# Notebook: optimizing an antibody Fv against a MoaD/ThiS family protein

## The target and the starting design

The target was a MoaD/ThiS family protein from Gammaproteobacteria; members of this family typically act as small sulfur carriers. The binder was an antibody Fv, a heavy-chain and a light-chain variable domain. Residues are numbered sequentially along each chain.

The structures and the outcomes here were all computed by a prediction model, not measured, and may not reflect real binding.

Target sequence: MTTVTVRIPSPLRSHADGQAELTVSGATVGEILVELARRYPALGQRLLTPEGAVRPYVNLFVGERNLNALAGLDTPLQGGEVISVLPAVAGGQRGKGIRRA

Starting design: VH: EVQLQESGPSLVKPSQTLSLTCSVTGDSITNYPWSWIRKFPGNKLEYMGYISADGNTYYHPSLKSRISITRDTSKNQHYLQLSSVTTEDTATYYCANFSNAYWGEGTLVTVSA VL: DIVLTQSPATLSVTPGDSVSLSCRASQSVSKTLHWYQQKSHESPRLLIKYAALLLSGIPSRFSGSGSGTDFTLSINSVETEDFGMYFCQQSKDYNQTFGGGTKLEIK

Computed backbone of the complex, before any changes:
Amino acid sequence: MTTVTVRIPSPLRSHADGQAELTVSGATVGEILVELARRYPALGQRLLTPEGAVRPYVNLFVGERNLNALAGLDTPLQGGEVISVLPAVAGGQRGKGIRRA
Amino acid sequence: EVQLQESGPSLVKPSQTLSLTCSVTGDSITNYPWSWIRKFPGNKLEYMGYISADGNTYYHPSLKSRISITRDTSKNQHYLQLSSVTTEDTATYYCANFSNAYWGEGTLVTVSA
Amino acid sequence: DIVLTQSPATLSVTPGDSVSLSCRASQSVSKTLHWYQQKSHESPRLLIKYAALLLSGIPSRFSGSGSGTDFTLSINSVETEDFGMYFCQQSKDYNQTFGGGTKLEIK
């Protein structure tokens, strides 16, 4: 059984019973996220589209490597990795100071 | 809506290089990994490899000496090249993104003298 | 490579029958097993991800189960549009593989 640690950023912890880290079993990143969405549906909705794609404002790392450099959701896991869920860089806001909320 | 369309020659001679284009509309190819799959006569499917959102490639070991997957992000296209083809490379070739369940229509490539 | 063995190779049924299609993996793939339908002259259509997750737009008569090495695709009350080829696919590692397929045909 391949298990990993998923780190949940502060804004999403209310959707994971306040937890900063979750232990989840799965062979690939995609399996991990589907299992998270099963356990915590509200968290799942913030991470995945209904089609199972990662939301644009979410970045996922396996250790220090961004999924964009890997096979995305098909990235295999060996066990013991830390998957970090991070907000995407506010690149859509880069160079803009017009957002006040 | 994301759509994929394969294009390229339908007939290739042995020892030549098979070259196919996958044109993607509706989303950027830099957002996902993109794969090539082929289906042989007799319904056998073979995963060939992928190109990641950042442009890194993976190739199935059985093809590694002959395959190249590349892209042009300005045209939103990715490409398959398979060198030194034989009649055993006759297949329908698909481009796909498995994570989002997007598949092209497929293109039959026949390798024949 | 992980070998996926699908059985039976052909399944002949009457519309309205309920059927189960088998996919067995040569080693554990956890739940990273997916099911496709392919009709003549069409590209593969993904039905189920991760053993049991039914995709949006796929009829509820389709379901999947299993984990590890033994997986089942079930169709409750087959309809005429369901005839065609069914493939399983594993993505546990980078060397993804497909099963040989089950042909579902009208009796």

In the starting model, the heavy chain sat on target loop and helix residues from Asn68 to Ala71. Ser52 used its side chain to hydrogen-bond the backbone of target Asn68, and Ala53 and Asp54 paired with Asn68 backbone to backbone. Asn56 bonded the backbone of target Ala69, while Pro33 and Tyr50 rested against target Ala71.

The light chain covered a neighboring patch. Ser30 and the backbone of Lys31 hydrogen-bonded target Glu31, and Thr32 lay against target Thr28. Tyr50 covered target Gly30, Glu31 and Val34, and Tyr94 sat on target Ala71 and Pro76.

Each step below was made on the running best, which at first was this design.

## Step 1: heavy-chain p.Asn100Gln

The effect of heavy-chain p.Asn100Gln on binding was predicted to be detrimental. Residue 100 lies in CDR-H3, where Asn100 only grazed target Ala53. Gln100 did the same, so the contacts do not explain the loss. One inference is that the longer side chain was harder to accommodate. The running best was unchanged.

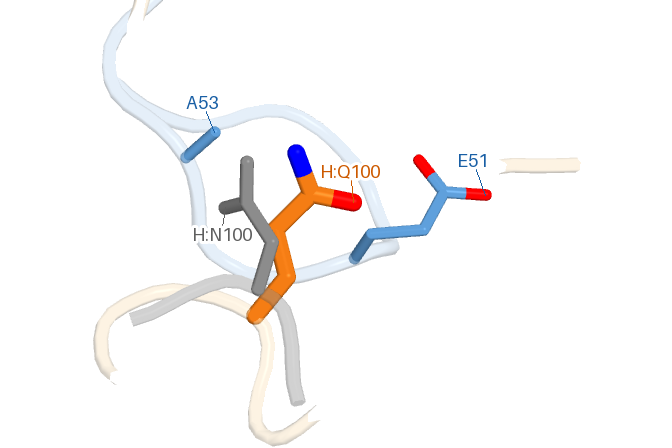
Close-up of heavy-chain p.Asn100Gln near target Glu51 and Ala53, with the old side chain in gray, the new one in orange and the target's residues in blue. Only one of the repeated predictions is pictured each time, with dashes for its possible hydrogen bonds; only those that persist from model to model count as bonds in the text.

## Step 2: heavy-chain p.Ser52Thr + light-chain p.Leu55Glu

In the heavy-chain p.Ser52Thr + light-chain p.Leu55Glu variant, recognition of the target was predicted to be much poorer. Ser52, in CDR-H2, had hydrogen-bonded the backbone of target Asn68. Leu55, in CDR-L2, had no lasting contact with the target. The model could not place either new side chain reliably. Threonine keeps the hydroxyl, so its added bulk may have been a problem, but glutamate's new charge arrived at the same time and the two effects cannot be separated. The running best stood.

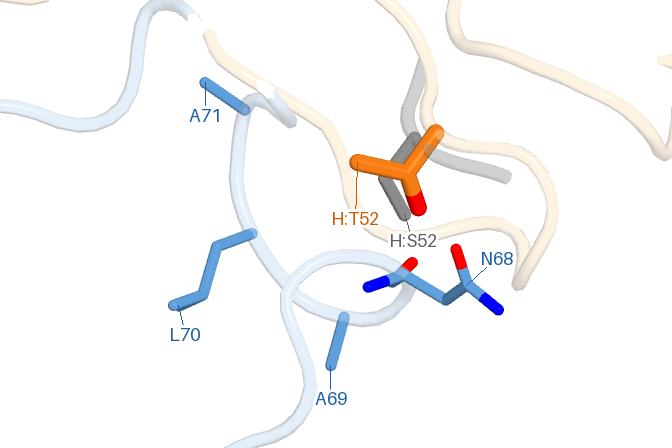
Close-up of heavy-chain p.Ser52Thr, with the variant laid onto the earlier design's pose, near target Asn68, Ala69, Leu70 and Ala71.

## Step 3: light-chain p.Thr32Asn + p.Tyr50Val

Carrying light-chain p.Thr32Asn + p.Tyr50Val, the binder was predicted to bind far worse than the running best. Thr32, in CDR-L1, had lain against target Thr28, and Tyr50, in CDR-L2, had covered target Gly30, Glu31 and Val34. Neither replacement had a dependable modelled position. Valine is much smaller than tyrosine and has no ring, so lost coverage is a plausible cause, though the asparagine may have contributed. Neither edit was kept.

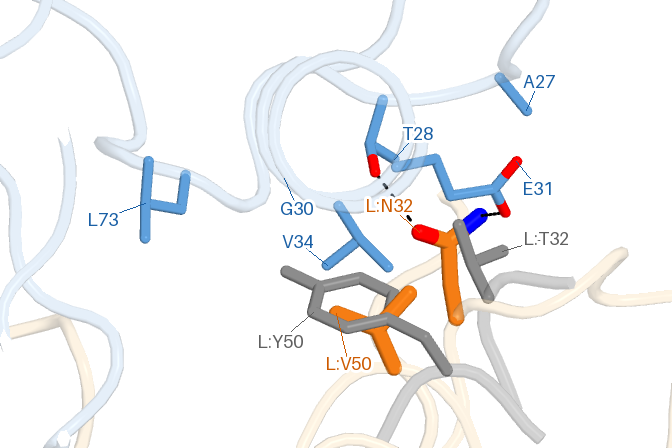
Close-up of light-chain p.Tyr50Val and p.Thr32Asn near target Ala27, Thr28, Gly30, Glu31, Val34 and Leu73.

## Step 4: light-chain p.Ser30Asn

The light-chain p.Ser30Asn variant came out like this: it was predicted to bind the target much worse. Ser30, in CDR-L1, had hydrogen-bonded target Glu31. The model gave no trustworthy placement for Asn30. Asparagine is also polar, so the likelier difficulty is its larger size. This was a single edit, so the loss belongs to it alone. The running best stayed as it was.

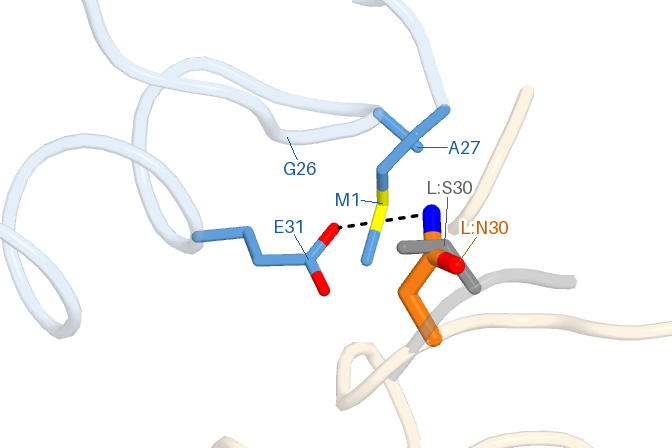
Close-up of light-chain p.Ser30Asn near target Met1, Gly26, Ala27 and Glu31.

## Step 5: light-chain p.Tyr94Ile

Once light-chain p.Tyr94Ile was introduced, the interaction between this binder and the target was predicted to weaken sharply. Tyr94, in CDR-L3, had rested on target Ala71 and Pro76. The position of Ile94 could not be modelled with confidence. Isoleucine is hydrophobic but smaller and not aromatic, which suggests that greasiness alone could not replace the tyrosine ring. Tyr94 was retained.

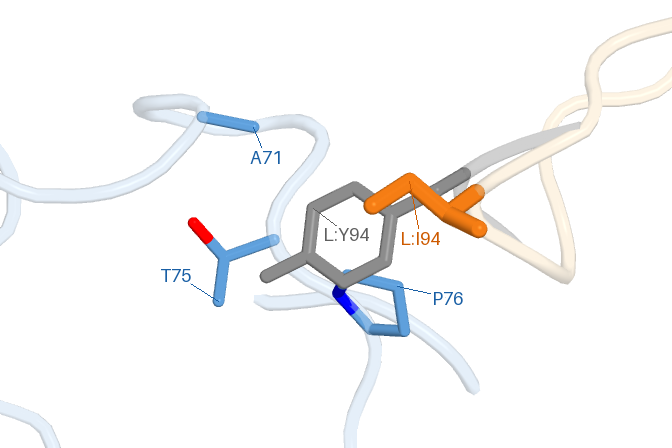
Close-up of light-chain p.Tyr94Ile, with the variant laid onto the earlier design's pose, near target Ala71, Thr75 and Pro76.

## Step 6: heavy-chain p.Tyr50Thr + light-chain p.Tyr50Arg

The effect of heavy-chain p.Tyr50Thr + light-chain p.Tyr50Arg on binding was predicted to be strongly detrimental. These are two different residues sharing a number. Heavy-chain Tyr50, in CDR-H2, had sat against target Ala71; light-chain Tyr50 had covered target Gly30, Glu31 and Val34. Neither new residue settled into a reliable modelled pose. Both edits removed an aromatic ring, a likely cost, but the pair does not show which loss mattered more. The running best was unchanged.

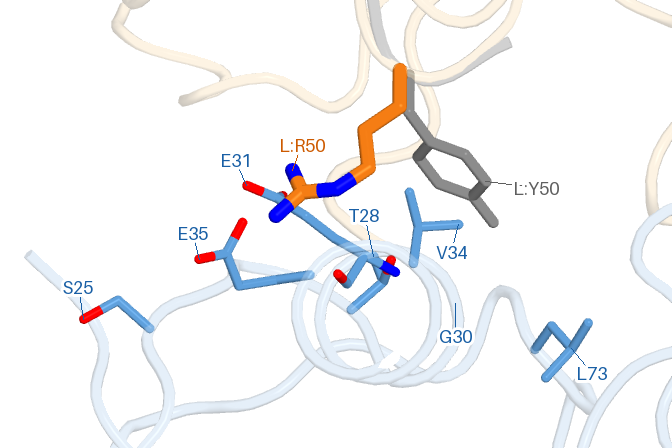
Close-up of light-chain p.Tyr50Arg, with the variant laid onto the earlier design's pose, near target Ser25, Thr28, Gly30, Glu31, Val34, Glu35 and Leu73.

## Step 7: light-chain p.Lys92Arg

In the light-chain p.Lys92Arg variant, recognition of the target was predicted to be better. Lys92, in CDR-L3, had made only glancing contact with target Ala27, Thr28 and Pro76. Arg92 packed firmly against Ala27, and light-chain Gln96 gained a hydrogen bond to target Asp74. Arginine keeps the positive charge but has a larger end group, which may have given it more surface to pack. This variant became the running best.

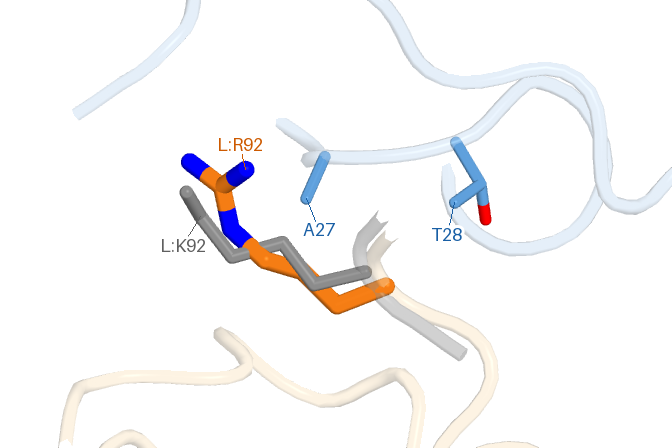
Close-up of light-chain p.Lys92Arg near target Ala27 and Thr28.

## Step 8: light-chain p.Arg92Asp

Carrying light-chain p.Arg92Asp, the binder was predicted to bind far worse than the running best. The edit replaced the arginine that had packed on target Ala27, and the model could not settle where Asp92 would go. Aspartate is shorter and reverses the charge; either change could account for the loss. Arg92 stayed in the running best.

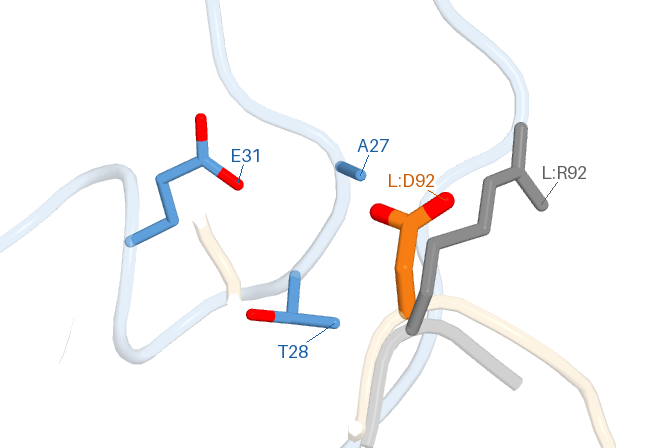
Close-up of light-chain p.Arg92Asp, with the variant laid onto the earlier design's pose, near target Ala27, Thr28 and Glu31.

## Step 9: heavy-chain p.Asn100Met

The heavy-chain p.Asn100Met variant came out like this: it was predicted to bind the target much worse. Asn100 still did no more than brush target Ala53, and Met100 had no dependable modelled position. Like the glutamine tried earlier, methionine is longer than asparagine, so length may again have been the difficulty. Asn100 was kept.

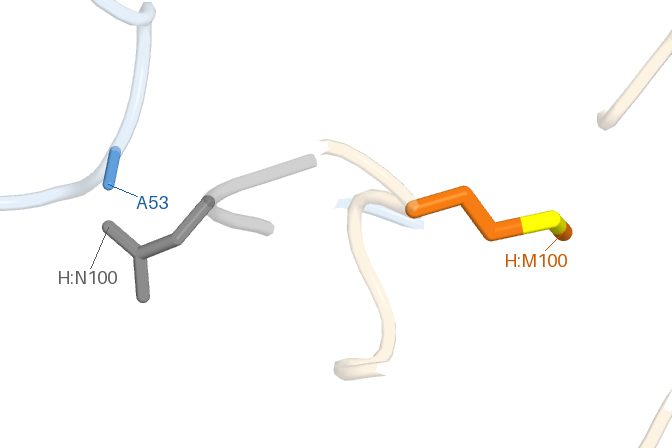
Close-up of heavy-chain p.Asn100Met, with the variant laid onto the earlier design's pose, near target Ala53.

## Step 10: heavy-chain p.Tyr50Gly + p.Asn100Val

Once heavy-chain p.Tyr50Gly + p.Asn100Val was introduced, the interaction between this binder and the target was predicted to strengthen. Gly50 gave up the tyrosine's packing on target Ala71, while Val100 packed on target Ala53, which Asn100 had hardly met. Elsewhere, heavy-chain Ser52 gained packing on target Ala69, heavy-chain Tyr58 on Ala71, and light-chain Leu53 on Val34.

There were losses too: light-chain Lys31 no longer packed on target Glu31, and light-chain Ser91 and Gln96 lost hydrogen bonds to Asp74. A compact hydrophobic valine plausibly suits an alanine, but the two edits were not separated. Both were carried forward in the new running best.

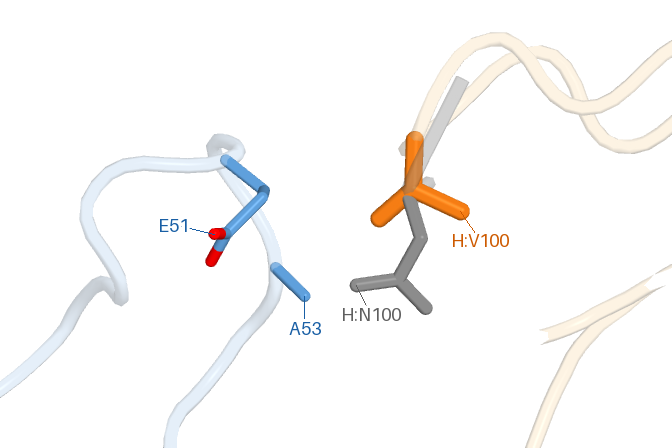
Close-up of heavy-chain p.Asn100Val near target Glu51 and Ala53.

## Step 11: light-chain p.Tyr50Asn + p.Tyr94Ile

The effect of light-chain p.Tyr50Asn + p.Tyr94Ile on binding was predicted to be strongly detrimental. Tyr50 had covered target Gly30, Glu31 and Val34, and Tyr94 had rested on target Ala71 and Pro76. Neither replacement could be placed with confidence. Two aromatic rings were lost together. Ile94 had already been costly alone on an earlier background, so the share due to Asn50 is unclear. Both tyrosines remained.

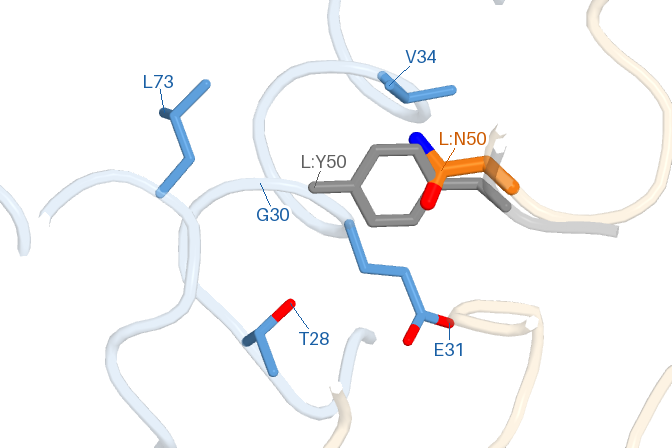
Close-up of light-chain p.Tyr50Asn, with the variant laid onto the earlier design's pose, near target Thr28, Gly30, Glu31, Val34 and Leu73.

## Step 12: light-chain p.Thr32Ser

In the light-chain p.Thr32Ser variant, recognition of the target was predicted to be better. In the running best, Thr32 packed on target Thr28 and hydrogen-bonded Glu31. Ser32 hydrogen-bonded both residues, and its backbone added another bond to Glu31. Light-chain Lys31 packed on Glu31 again, and light-chain Arg92 packed on Ala27 and bonded the backbone of Leu77.

In exchange, heavy-chain Pro33 lost packing on target Gly72, and heavy-chain Val100 lost its packing on Ala53. Serine keeps the hydroxyl with less bulk, which may have allowed a closer fit. This variant became the running best.

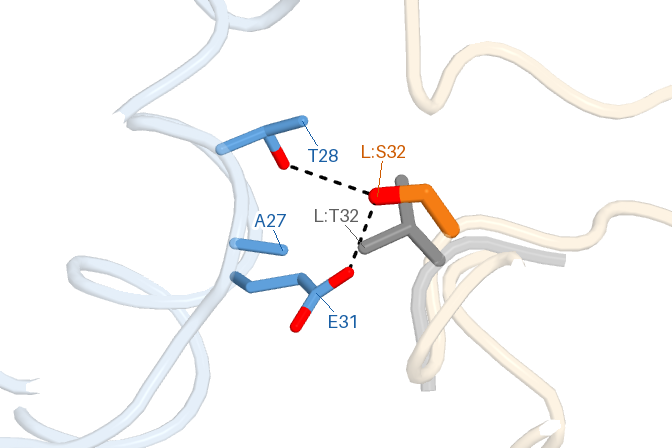
Close-up of light-chain p.Thr32Ser near target Ala27, Thr28 and Glu31.

## Step 13: light-chain p.Leu53Ile + p.Tyr94Ile

Carrying light-chain p.Leu53Ile + p.Tyr94Ile, the binder was predicted to bind far worse than the running best. Leu53, in CDR-L2, had packed on target Val34, and Tyr94 on target Ala71 and Pro76. The model was unsure of both new side chains. Leucine and isoleucine are similar in size and greasiness, so the lost tyrosine ring is the likelier cause, though this pair cannot prove it. Neither edit was kept.

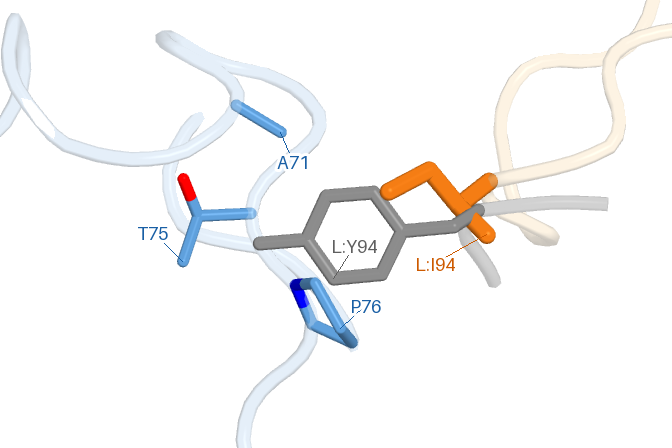
Close-up of light-chain p.Tyr94Ile near target Ala71, Thr75 and Pro76.

## Step 14: heavy-chain p.Ser99Arg

The heavy-chain p.Ser99Arg variant came out like this: it was predicted to bind the target better. Ser99, in CDR-H3, had only skimmed target Glu51, Gly52, Ala53 and Leu73. Arg99 packed on target Leu73 and Asp74 and formed a salt bridge with Asp74. Heavy-chain Val100 also regained its packing on Ala53. The likely reason is opposite charges meeting, with a side chain long enough to reach. The edit was carried forward in the new running best.

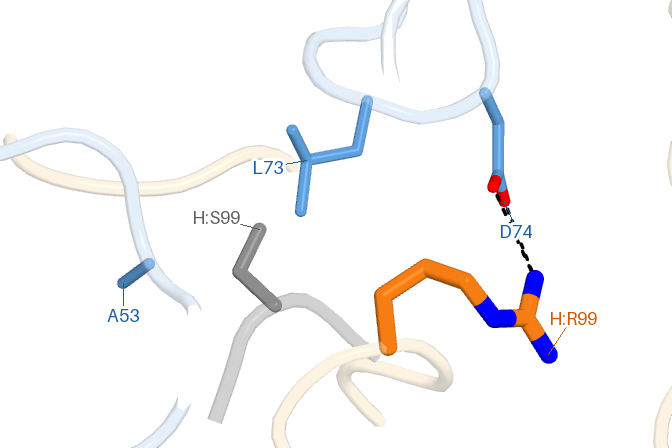
Close-up of heavy-chain p.Ser99Arg near target Ala53, Leu73 and Asp74.

## Step 15: heavy-chain p.Ser52Gly

Once heavy-chain p.Ser52Gly was introduced, the interaction between this binder and the target was predicted to weaken. Ser52 had hydrogen-bonded the backbone of target Asn68 and packed on Ala69 and Leu70. Gly52 kept only faint contact with Asn68 and Leu70. Nearby, heavy-chain Asp54 lost packing on Asn68, Asn56 lost its bond to the backbone of Ala69, and Tyr58 lost its packing on Ala71. Glycine has no side chain to make the serine's hydrogen bond, which probably explains part of the loss. Ser52 was kept.

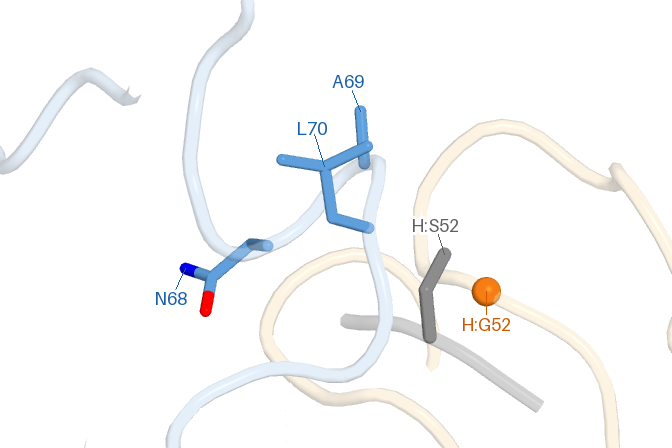
Close-up of heavy-chain p.Ser52Gly near target Asn68, Ala69 and Leu70.

## The final design

The overall best was the step 14 design, carrying light-chain p.Lys92Arg and p.Thr32Ser with heavy-chain p.Tyr50Gly, p.Asn100Val and p.Ser99Arg. It was predicted to bind far better than the starting design, and its interface was modelled with confidence.

Final design: VH: EVQLQESGPSLVKPSQTLSLTCSVTGDSITNYPWSWIRKFPGNKLEYMGGISADGNTYYHPSLKSRISITRDTSKNQHYLQLSSVTTEDTATYYCANFRVAYWGEGTLVTVSA VL: DIVLTQSPATLSVTPGDSVSLSCRASQSVSKSLHWYQQKSHESPRLLIKYAALLLSGIPSRFSGSGSGTDFTLSINSVETEDFGMYFCQQSRDYNQTFGGGTKLEIK

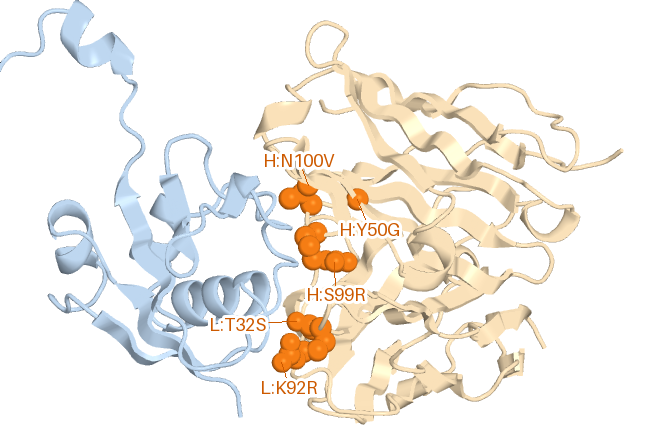
The whole final complex, with the target in pale blue, the binder in pale orange and the side chains that differ from the start as orange spheres.

## What this target wants from a binder

On the light chain, the predictions favored small hydroxyl side chains facing target Glu31 and Thr28. At position 30, serine was favored over the bulkier asparagine. At position 32, serine improved on threonine; asparagine was tried only alongside another edit.

Tyrosine was favored at light-chain position 94, where isoleucine was costly even alone. Tyr50 also looked important, since valine, arginine and asparagine all accompanied large predicted losses, but always with a second edit. Position 92 favored arginine over lysine, and aspartate there was best avoided.

On the heavy chain, the predictions favored Ser52, whose side chain reached the backbone of target Asn68. Glycine weakened the interface, while threonine was never tested by itself. Arginine at position 99 suited the acidic Asp74.

Position 100 seemed to favor compact valine near target Ala53 over the longer glutamine or methionine, although valine arrived together with Gly50. That same pair suggests heavy-chain Tyr50 was dispensable, at least with Val100 present. Ala53, Asp54 and Asn56 held the target's Asn68 and Ala69 in the final model, but were never varied, so their importance is inferred from contacts alone.